Reworking a minibinder against thiamine-phosphate synthase

The target is thiamine-phosphate synthase from an unclassified Schaalia, possibly one domain of it: MHEHQRPAPDLRCYLVTDEDLCASAGRSVLDTVIRAVDGGATCVQLRAKTTDGGPFLDDVCDVARAVGTRVPVLVNDRVDVYLAAKALGVPVAGVHVGQADLPARIVRQLIGDDAYLGLSVGTEDEARVAREEGAADHVGLSVLRTTSTKTDTPEVLGYQGCQRLAEIVGMPSCVIGGVQVDDVAPLARAGVNGVAVVSAICAADDPAAAAADFFNAWSMQQGD

The starting binder is: GSDESRSERDPQYVDSLAKALIKLEEILEKAKADPASNKDDARALEVELRRLLALLKALLKRR

The two are predicted to dock like this:
């Protein structure tokens, strides 16, 4: 039996925000998140528009006050912003970091054992390290597919790559990178536990309906 | 009207951020004291400390 011991958030419909994509649909990040959660988003990750901590902290607090008791709200990259939001008493749930950020084992020390910690992985070596360190409670597999046609593209996992990384990592996983509703069934068969969705919700005409489509697709995989 | 109803100047808020800074400093000191410690980790922790301090200063300047 593998020693995965940390509870993870529900990854089935994991909204990852993009302010520019929300704005392209005429909405704020806050309005998009509220609608997506009303429609069935199970987790939310907030990403900064700028490097300034104060404005991003304001956004995190607004979102956490609005939905943070309904679904987990995670902060991308900015552990300092997470710590400040938590100190302000808003219901922020954790952080997500990438391979170029502060190492996950150190982030775990800063945020404590009760917070969620997600880690991006894209290679077998990264998945093995994530498993052995035991700091993260879930991983984001990047990327399912590329939208670029350039010759120097990042490594694309596809369904088989996602299956392999999910097996190696031994903890709950979601996948990011051009995810559409029709990907849910093959990803579920690959052993992936959720999807991280950016444009399909942020830029949607109806974020609530878009989130519902993803959530319902997962419900079809878990029974009747 | 009261524009200070928000908790930015609440002593509990300031105290909580000070505790976060103390915790970060303790982790940094442990990393510096460990001869097997990765120097990149200590540098990353110093950046994080500066970020948190700058954020605290910015919040204290508001209102």
């Amino acid at each position: 039996m593998h020693e995965h011991q940390r509870p993870a958030p529900d990854l089935r419909c994991y909204l990852v925000t993009d302010e520019d994509l929300c704005a392209s649909a005429g909405r704020s990040v806050l309005d998009t998140v509220i609608r997506a959660v009303d429609g069935g988003a199970t987790c939310v990750q907030l990403r900064a528009k700028t490097t300034d901590g104060g404005p991003f902290l304001d956004d995190v607090c607004d979102v956490a006050r609005a939905v943070g008791t309904r679904v987990p709200v995670l902060v991308n990259d900015r552990v300092d912003v997470y710590l400040a939001a938590k100190a302000l008493g808003v219901p922020v749930a954790g952080v997500h970091v990438g391979q170029a950020d502060l190492p996950a084992r150190i982030v775990r020390q800063l945020i404590g054992d009760d917070a969620y910690l997600g880690l991006s992985v894209g290679t077998e070596d990264e998945a093995r390290v994530a498993r052995e360190e035991g700091a993260a409670d879930h991983v984001g597999l990047s990327v399912l597919r590329t939208t670029s046609t350039k010759t120097d593209t990042p490594e694309v996992l596809g369904y088989q790559g996602c299956q392999r990384l999910a097996e190696i990592v031994g903890m709950p996983s979601c996948v990011i990178g051009g995810v559409q509703v029709d990907d849910v069934a093959p990803l579920a068969r690959a052993g992936v536990n959720g999807v991280a969705v950016v444009s399909a919700i942020c830029a949607a005409d109806d974020p609530a309906a878009a989130a519902a489509d993803f959530f319902n697709a997962w419900s079809m995989q878990q029974g009747d | 009207g009261s524009d200070e109803s928000r908790s930015e100047r609440d002593p509990q808020y300031v105290d909580s951020l000070a505790k976060a800074l103390i915790k970060l400093e303790e982790i940094l000191e442990k990393a510096k004291a460990d001869p097997a410690s990765n120097k990149d980790d200590a540098r990353a922790l110093e950046v994080e400390l500066r970020r948190l301090l700058a954020l605290l200063k910015a919040l204290l300047k508001r209102r």

All structures and binding outcomes here are computed predictions, not measurements.

1. Is Tyr13→Asp + Leu17→His + Leu55→Ile predicted to make a stronger partner than the starting binder? The binder's Tyr13 and Leu17 cover target Ala84, Ala87 and Leu88, while its Leu55 meets target Gly53, Leu57, Val81 and Ala84. Result: No, a far weaker one, so the start remains the incumbent. No reliable pose emerges; polar side chains may suit this greasy surface poorly.

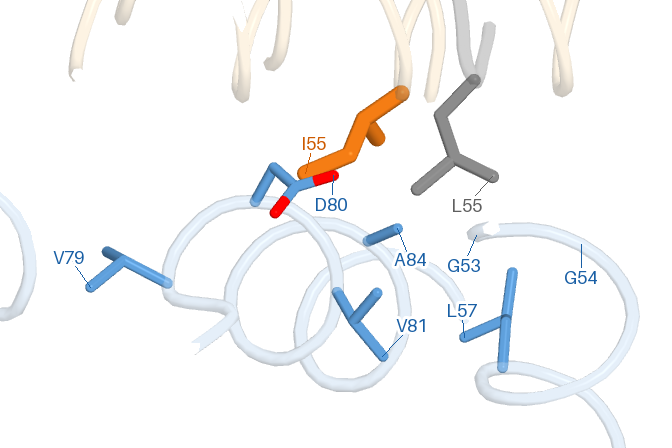
Binder Leu55→Ile is overlaid on the earlier pose, old side chain gray and new orange, with target residues including Leu57, Val81 and Ala84 in blue. Only one of the repeated predictions is pictured each time, with dashes for its possible hydrogen bonds; the text follows the consensus of the predictions, so the two can differ.

2. Could Ile27→Met + Asp41→Ile + Leu55→Gly + Arg62→Tyr tighten the modeled hold? Binder Ile27 touches target Gln109 and Leu110, and binder Asp41 and Arg62 form salt bridges with target Arg105 and Asp58. Result: No, it is far looser. The mutant has no dependable placement. Losing both charges could contribute, as could putting flexible glycine in a helix.

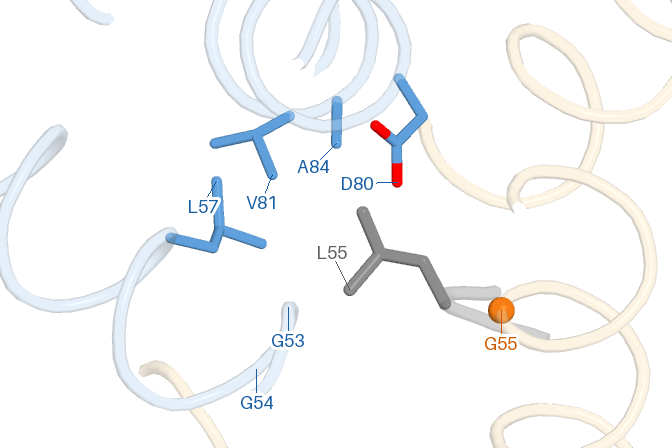
Binder Leu55→Gly is shown with target Leu57, Val81 and Ala84.

3. Would Ser16→Thr + Asp41→Gln + Leu45→Ile + Glu48→Asp be preferred over the incumbent? In the binder, Ser16 touches target Ala87, Asp41 and Leu45 meet target Ile106, and Glu48 hydrogen-bonds to target Asp80's backbone. Result: No, the incumbent is predicted to bind better. The changes are mostly conservative, and the uncertain pose leaves the loss unexplained.

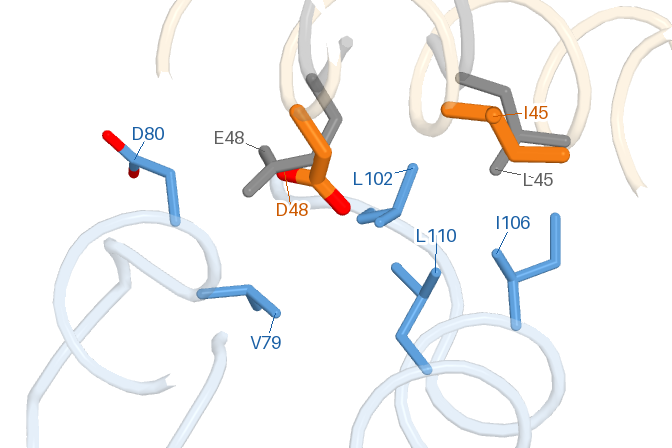
Binder Glu48→Asp + Leu45→Ile is overlaid on the earlier pose near target Val79, Asp80 and Ile106.

4. Does Leu17→Phe + Glu48→Phe + Leu55→His + Arg62→Thr give the target a stronger partner? Both binder leucines cover target Ala84, and binder Glu48 and Arg62 hydrogen-bond to the target backbone at Asp80 and Gly54. Result: No, a weaker one is predicted. The model cannot place it reliably; three new rings may be hard to accommodate.

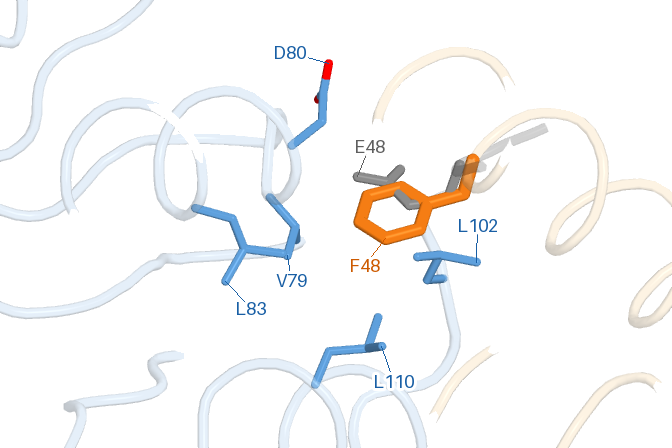
Binder Glu48→Phe appears with target Val79, Asp80 and Leu102.

5. Could Tyr13→Glu + Leu52→Thr + Leu55→Asn give a tighter hold? These binder residues rest on target Leu88, Asp80 and the patch around Val81, respectively. Result: No, the predicted hold is looser. All three positions become more polar, but without a trustworthy pose none can be singled out.

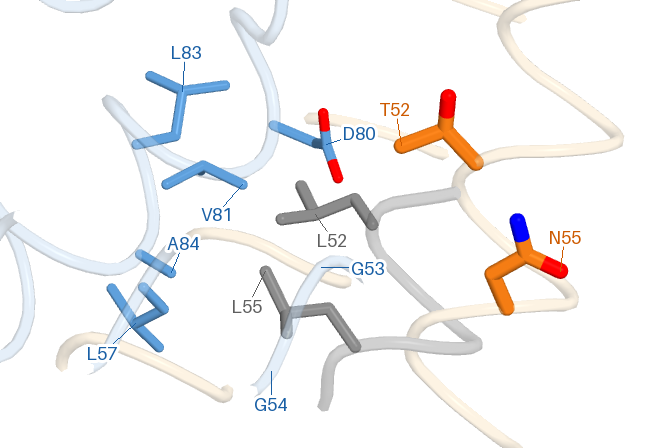
Binder Leu55→Asn + Leu52→Thr is overlaid on the earlier pose near target Asp80, Val81 and Ala84.

6. Would Ser2→Glu + Ser16→Arg + Leu55→Asn be favored for engaging the target? In the binder, Ser2 has no steady contact, Ser16 touches target Ala87, and Leu55 covers the target's Val81 patch. Result: Yes, it is predicted to bind far better, and all three substitutions carry forward. Binder Arg16 hydrogen-bonds to target Ala87's backbone, binder Asn55 lies against target Asp80, and binder Glu2 stays uninvolved. The pose shifts, breaking the salt bridge to target Arg105 and leaving binder Leu59 on the patch Leu55 held. This reseating may explain the gain, though Asn55 was also in mutant 5 and is no guarantee by itself.

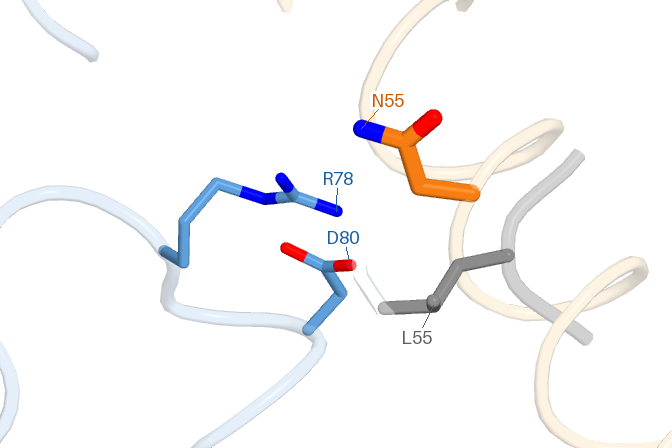
Binder Leu55→Asn is shown near target Arg78 and Asp80, with the old binder laid onto the new pose.

7. Does Asp41→Glu + Ala42→Lys + Arg51→Trp make a stronger partner than the new incumbent? None of these residues on the binder's third helix now touches the target steadily. Result: No, a weaker one in the model. Only binder Trp51 gains a contact, with target Arg78, which does not explain the decline.

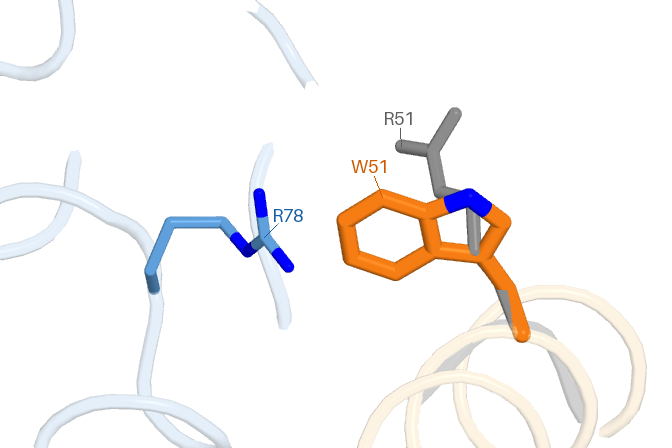
Binder Arg51→Trp is shown beside target Arg78.

8. Could Tyr13→Ser + Lys23→Glu + Leu24→Glu + Leu45→Asp tighten the hold? Binder Tyr13 spans target Ala84, Ala87 and Leu88; the others meet the target's Gln109 backbone, Leu110 and Pro103, respectively. Result: No, the computed hold is far looser. The pose shifts and the first three positions disengage, while binder Asp45 lies against target Leu102, Pro103 and Ile106. Carboxylates probably pay a price for shedding water beside such nonpolar residues.

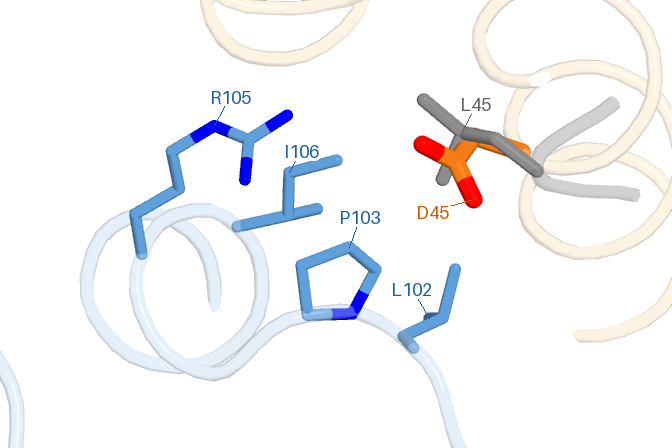
Binder Leu45→Asp appears with target Leu102, Pro103, Arg105 and Ile106.

9. Would Ala20→Leu + Lys23→Glu + Leu49→Val + Leu52→Tyr be preferred? In the binder, Ala20 grazes target Leu83, Lys23 bonds to target Gln109, Leu49 meets target Leu102, and Leu52 covers target Val79 and Asp80. Result: No, the incumbent is expected to bind better. Binder Leu20 reaches target Leu83, Ala84 and Ala87, and binder Tyr52 keeps the leucine's partners. However, the pose shifts and the binder's Glu23 and Val49 lose the old contacts, perhaps outweighing that gain.

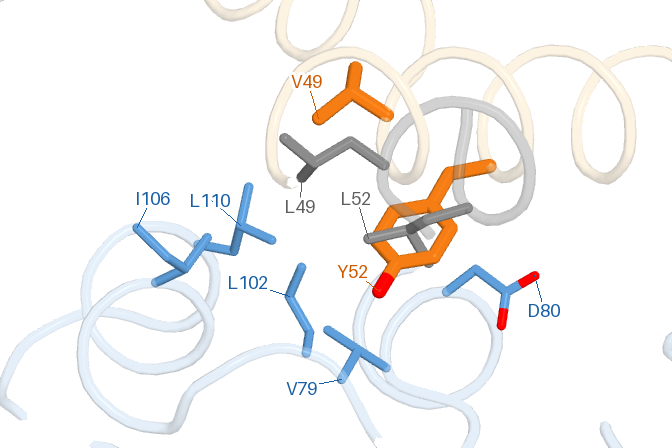
Binder Leu52→Tyr + Leu49→Val is shown with target Val79, Asp80, Leu102 and Leu110.

10. Does Tyr13→Arg + Ala20→Phe + Glu25→Gln + Leu52→Ile yield a stronger partner? Binder Tyr13, Ala20 and Leu52 line the target helix from Val79 to Leu88; binder Glu25 has no lasting contact. Result: No, a far weaker one is predicted. Its placement is uncertain, so disrupted packing along that helix is only a guess.

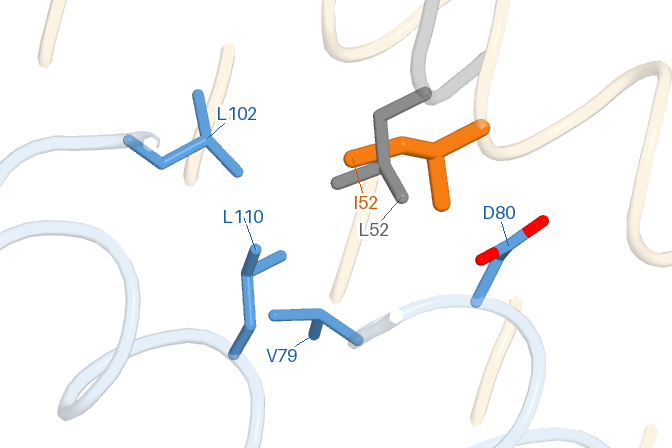
Binder Leu52→Ile appears with target Val79, Asp80 and Leu102.

11. Could Asp15→Arg + Ala20→Phe + Glu48→Gln + Leu59→Phe give a tighter hold? In the binder, Asp15 is unengaged, Ala20 brushes target Leu83, Glu48 touches target Leu102, and Leu59 covers target Gly53, Asp80, Val81 and Ala84. Result: Yes, the predicted hold is tighter, and all four substitutions join the incumbent. Binder Phe59 adds target Leu57 to its contacts, and binder Phe20 settles on target Leu83. The binder's Gln48 and Asn55 gain hydrogen bonds to target Ala100's backbone and Asp80, respectively, while its Arg15 stays free. Fuller nonpolar packing and the new bonds plausibly help, though no substitution is tested alone.

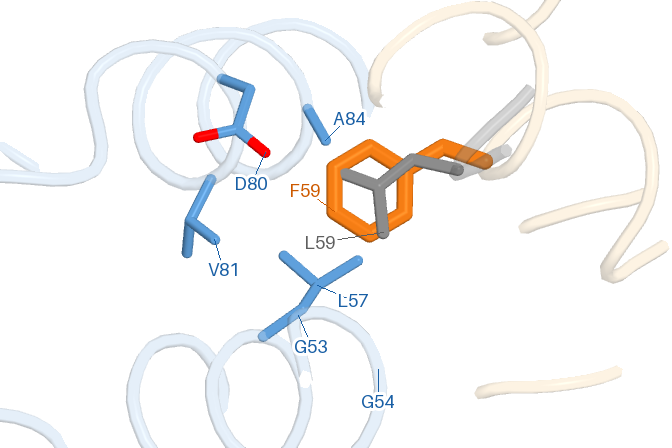
Binder Leu59→Phe is shown with target Gly53, Leu57, Val81 and Ala84.

12. Would Leu24→Gln + Ile27→Val + Leu49→Phe + Leu52→Gly be favored over this incumbent? Binder Leu24 and Ile27 share target Leu110, binder Leu49 meets target Leu102, and binder Leu52 covers target Val79 and Asp80. Result: No, the incumbent is predicted to bind far better. No convincing pose appears, possibly because so much of this hydrophobic face changes size or polarity.

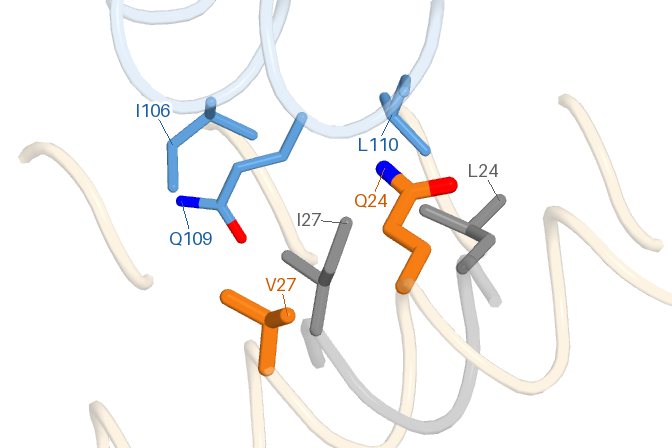
Binder Ile27→Val + Leu24→Gln is overlaid on the earlier pose near target Ile106, Gln109 and Leu110.

13. Does Ser7→Ala + Tyr13→Thr + Arg51→Trp offer a stronger partner? In the binder, Ser7 skims target Leu88, Tyr13 rests on target Ala87 and Leu88, and Arg51 is unengaged. Result: No, a far weaker one in the model. The binder moves, bringing its Thr13 to target Pro103 and its Trp51 just within reach of target Gln109. The tyrosine ring may help fix its orientation.

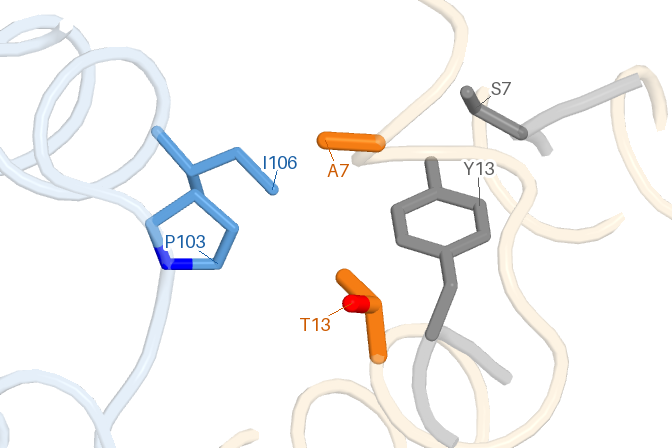
Binder Tyr13→Thr + Ser7→Ala is shown with target Pro103 and Ile106, the old binder laid onto the new pose.

14. Could Glu4→Gln + Arg16→Lys + Phe20→Ile + Phe59→Tyr tighten the hold? Binder Glu4 has no steady contact; the others engage target Ala87, Leu83 and the Leu57/Val81 patch, respectively. Result: No, the modeled hold is far looser. In a shifted pose, the binder's Ile20 still meets target Leu83, but its Lys16 lacks the backbone hydrogen bond and its Tyr59 leaves the surface. The added hydroxyl may fit that largely nonpolar patch poorly.

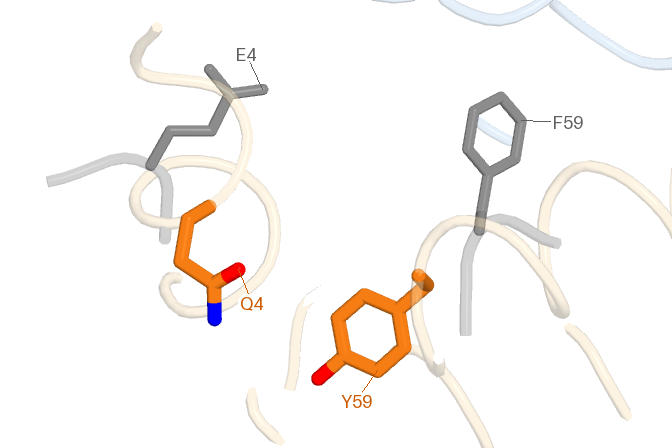
Binder Phe59→Tyr + Glu4→Gln is shown with the old binder laid onto the new pose and no target residue close enough to draw.

15. Would Gln12→Leu + Ile27→Val + Asp41→Glu be preferred? Of these binder residues, only Ile27 steadily touches the target, at Ile106, Gln109 and Leu110. Result: No; predicted binding is about equal, and the incumbent stays. Binder Val27 loses target Gln109 but keeps both hydrophobic partners, which seems sufficient.

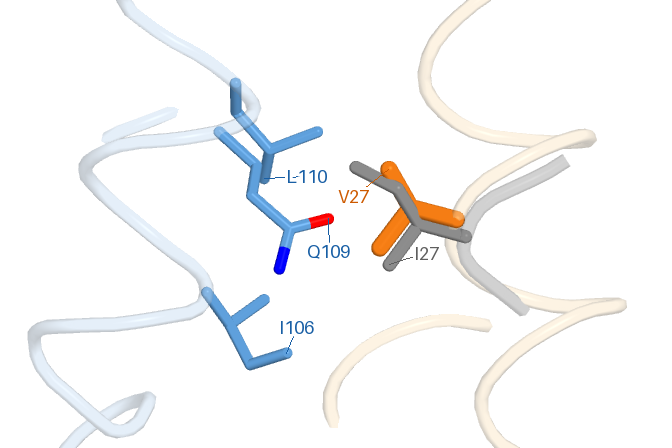
Binder Ile27→Val appears with target Ile106, Gln109 and Leu110.

16. Does Tyr13→Thr + Ser37→Ile + Arg51→Trp make a stronger partner? Binder Tyr13 covers target Ala87 and Leu88, while the binder's Arg51 and loop residue Ser37 are unengaged. Result: No, a far weaker one is predicted. The pose is unresolved. Sharing Thr13 and Trp51 with mutant 13 casts suspicion on that pair without separating their effects.

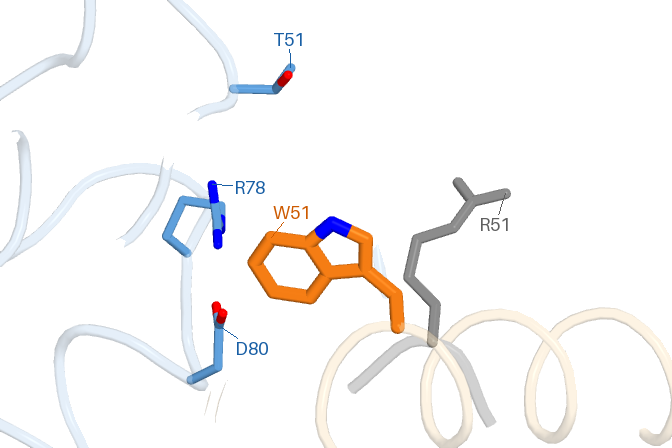
Binder Arg51→Trp is overlaid on the earlier pose near target Thr51, Arg78 and Asp80.

The best design is mutant 11, predicted to bind far better than the start, with a confidently modeled interface. It carries Ser2→Glu + Asp15→Arg + Ser16→Arg + Ala20→Phe + Glu48→Gln + Leu55→Asn + Leu59→Phe.

Its sequence is: GEDESRSERDPQYVRRLAKFLIKLEEILEKAKADPASNKDDARALEVQLRRLLANLKAFLKRR

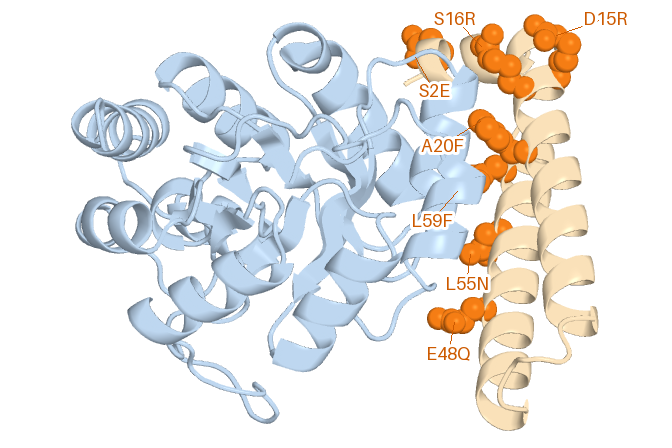
The final complex shows the target in pale blue and the binder in pale orange, with side chains that differ from the start as orange spheres.

The predictions favor a broad hydrophobic face on the binder's second and third helices. That means rings at Tyr13, Phe20 and Phe59, against target Ala87/Leu88, Leu83 and the Leu57/Val81 patch, respectively. It also means aliphatic side chains at binder positions 24, 27, 45, 49 and 52, covering target Val79, Leu102, Pro103, Ile106 and Leu110. The favored polar residues have specific partners: binder Arg16 and Gln48 bond to the target backbone at Ala87 and Ala100, and binder Asn55 and Arg62 pair with target Asp80 and Asp58.

Because substitutions came in groups, the warnings are tentative. The predictions disfavor binders that replace Tyr13, put acids at 23, 24 or 45, introduce glycine at 52 or 55, or carry tryptophan at 51 or tyrosine at 59.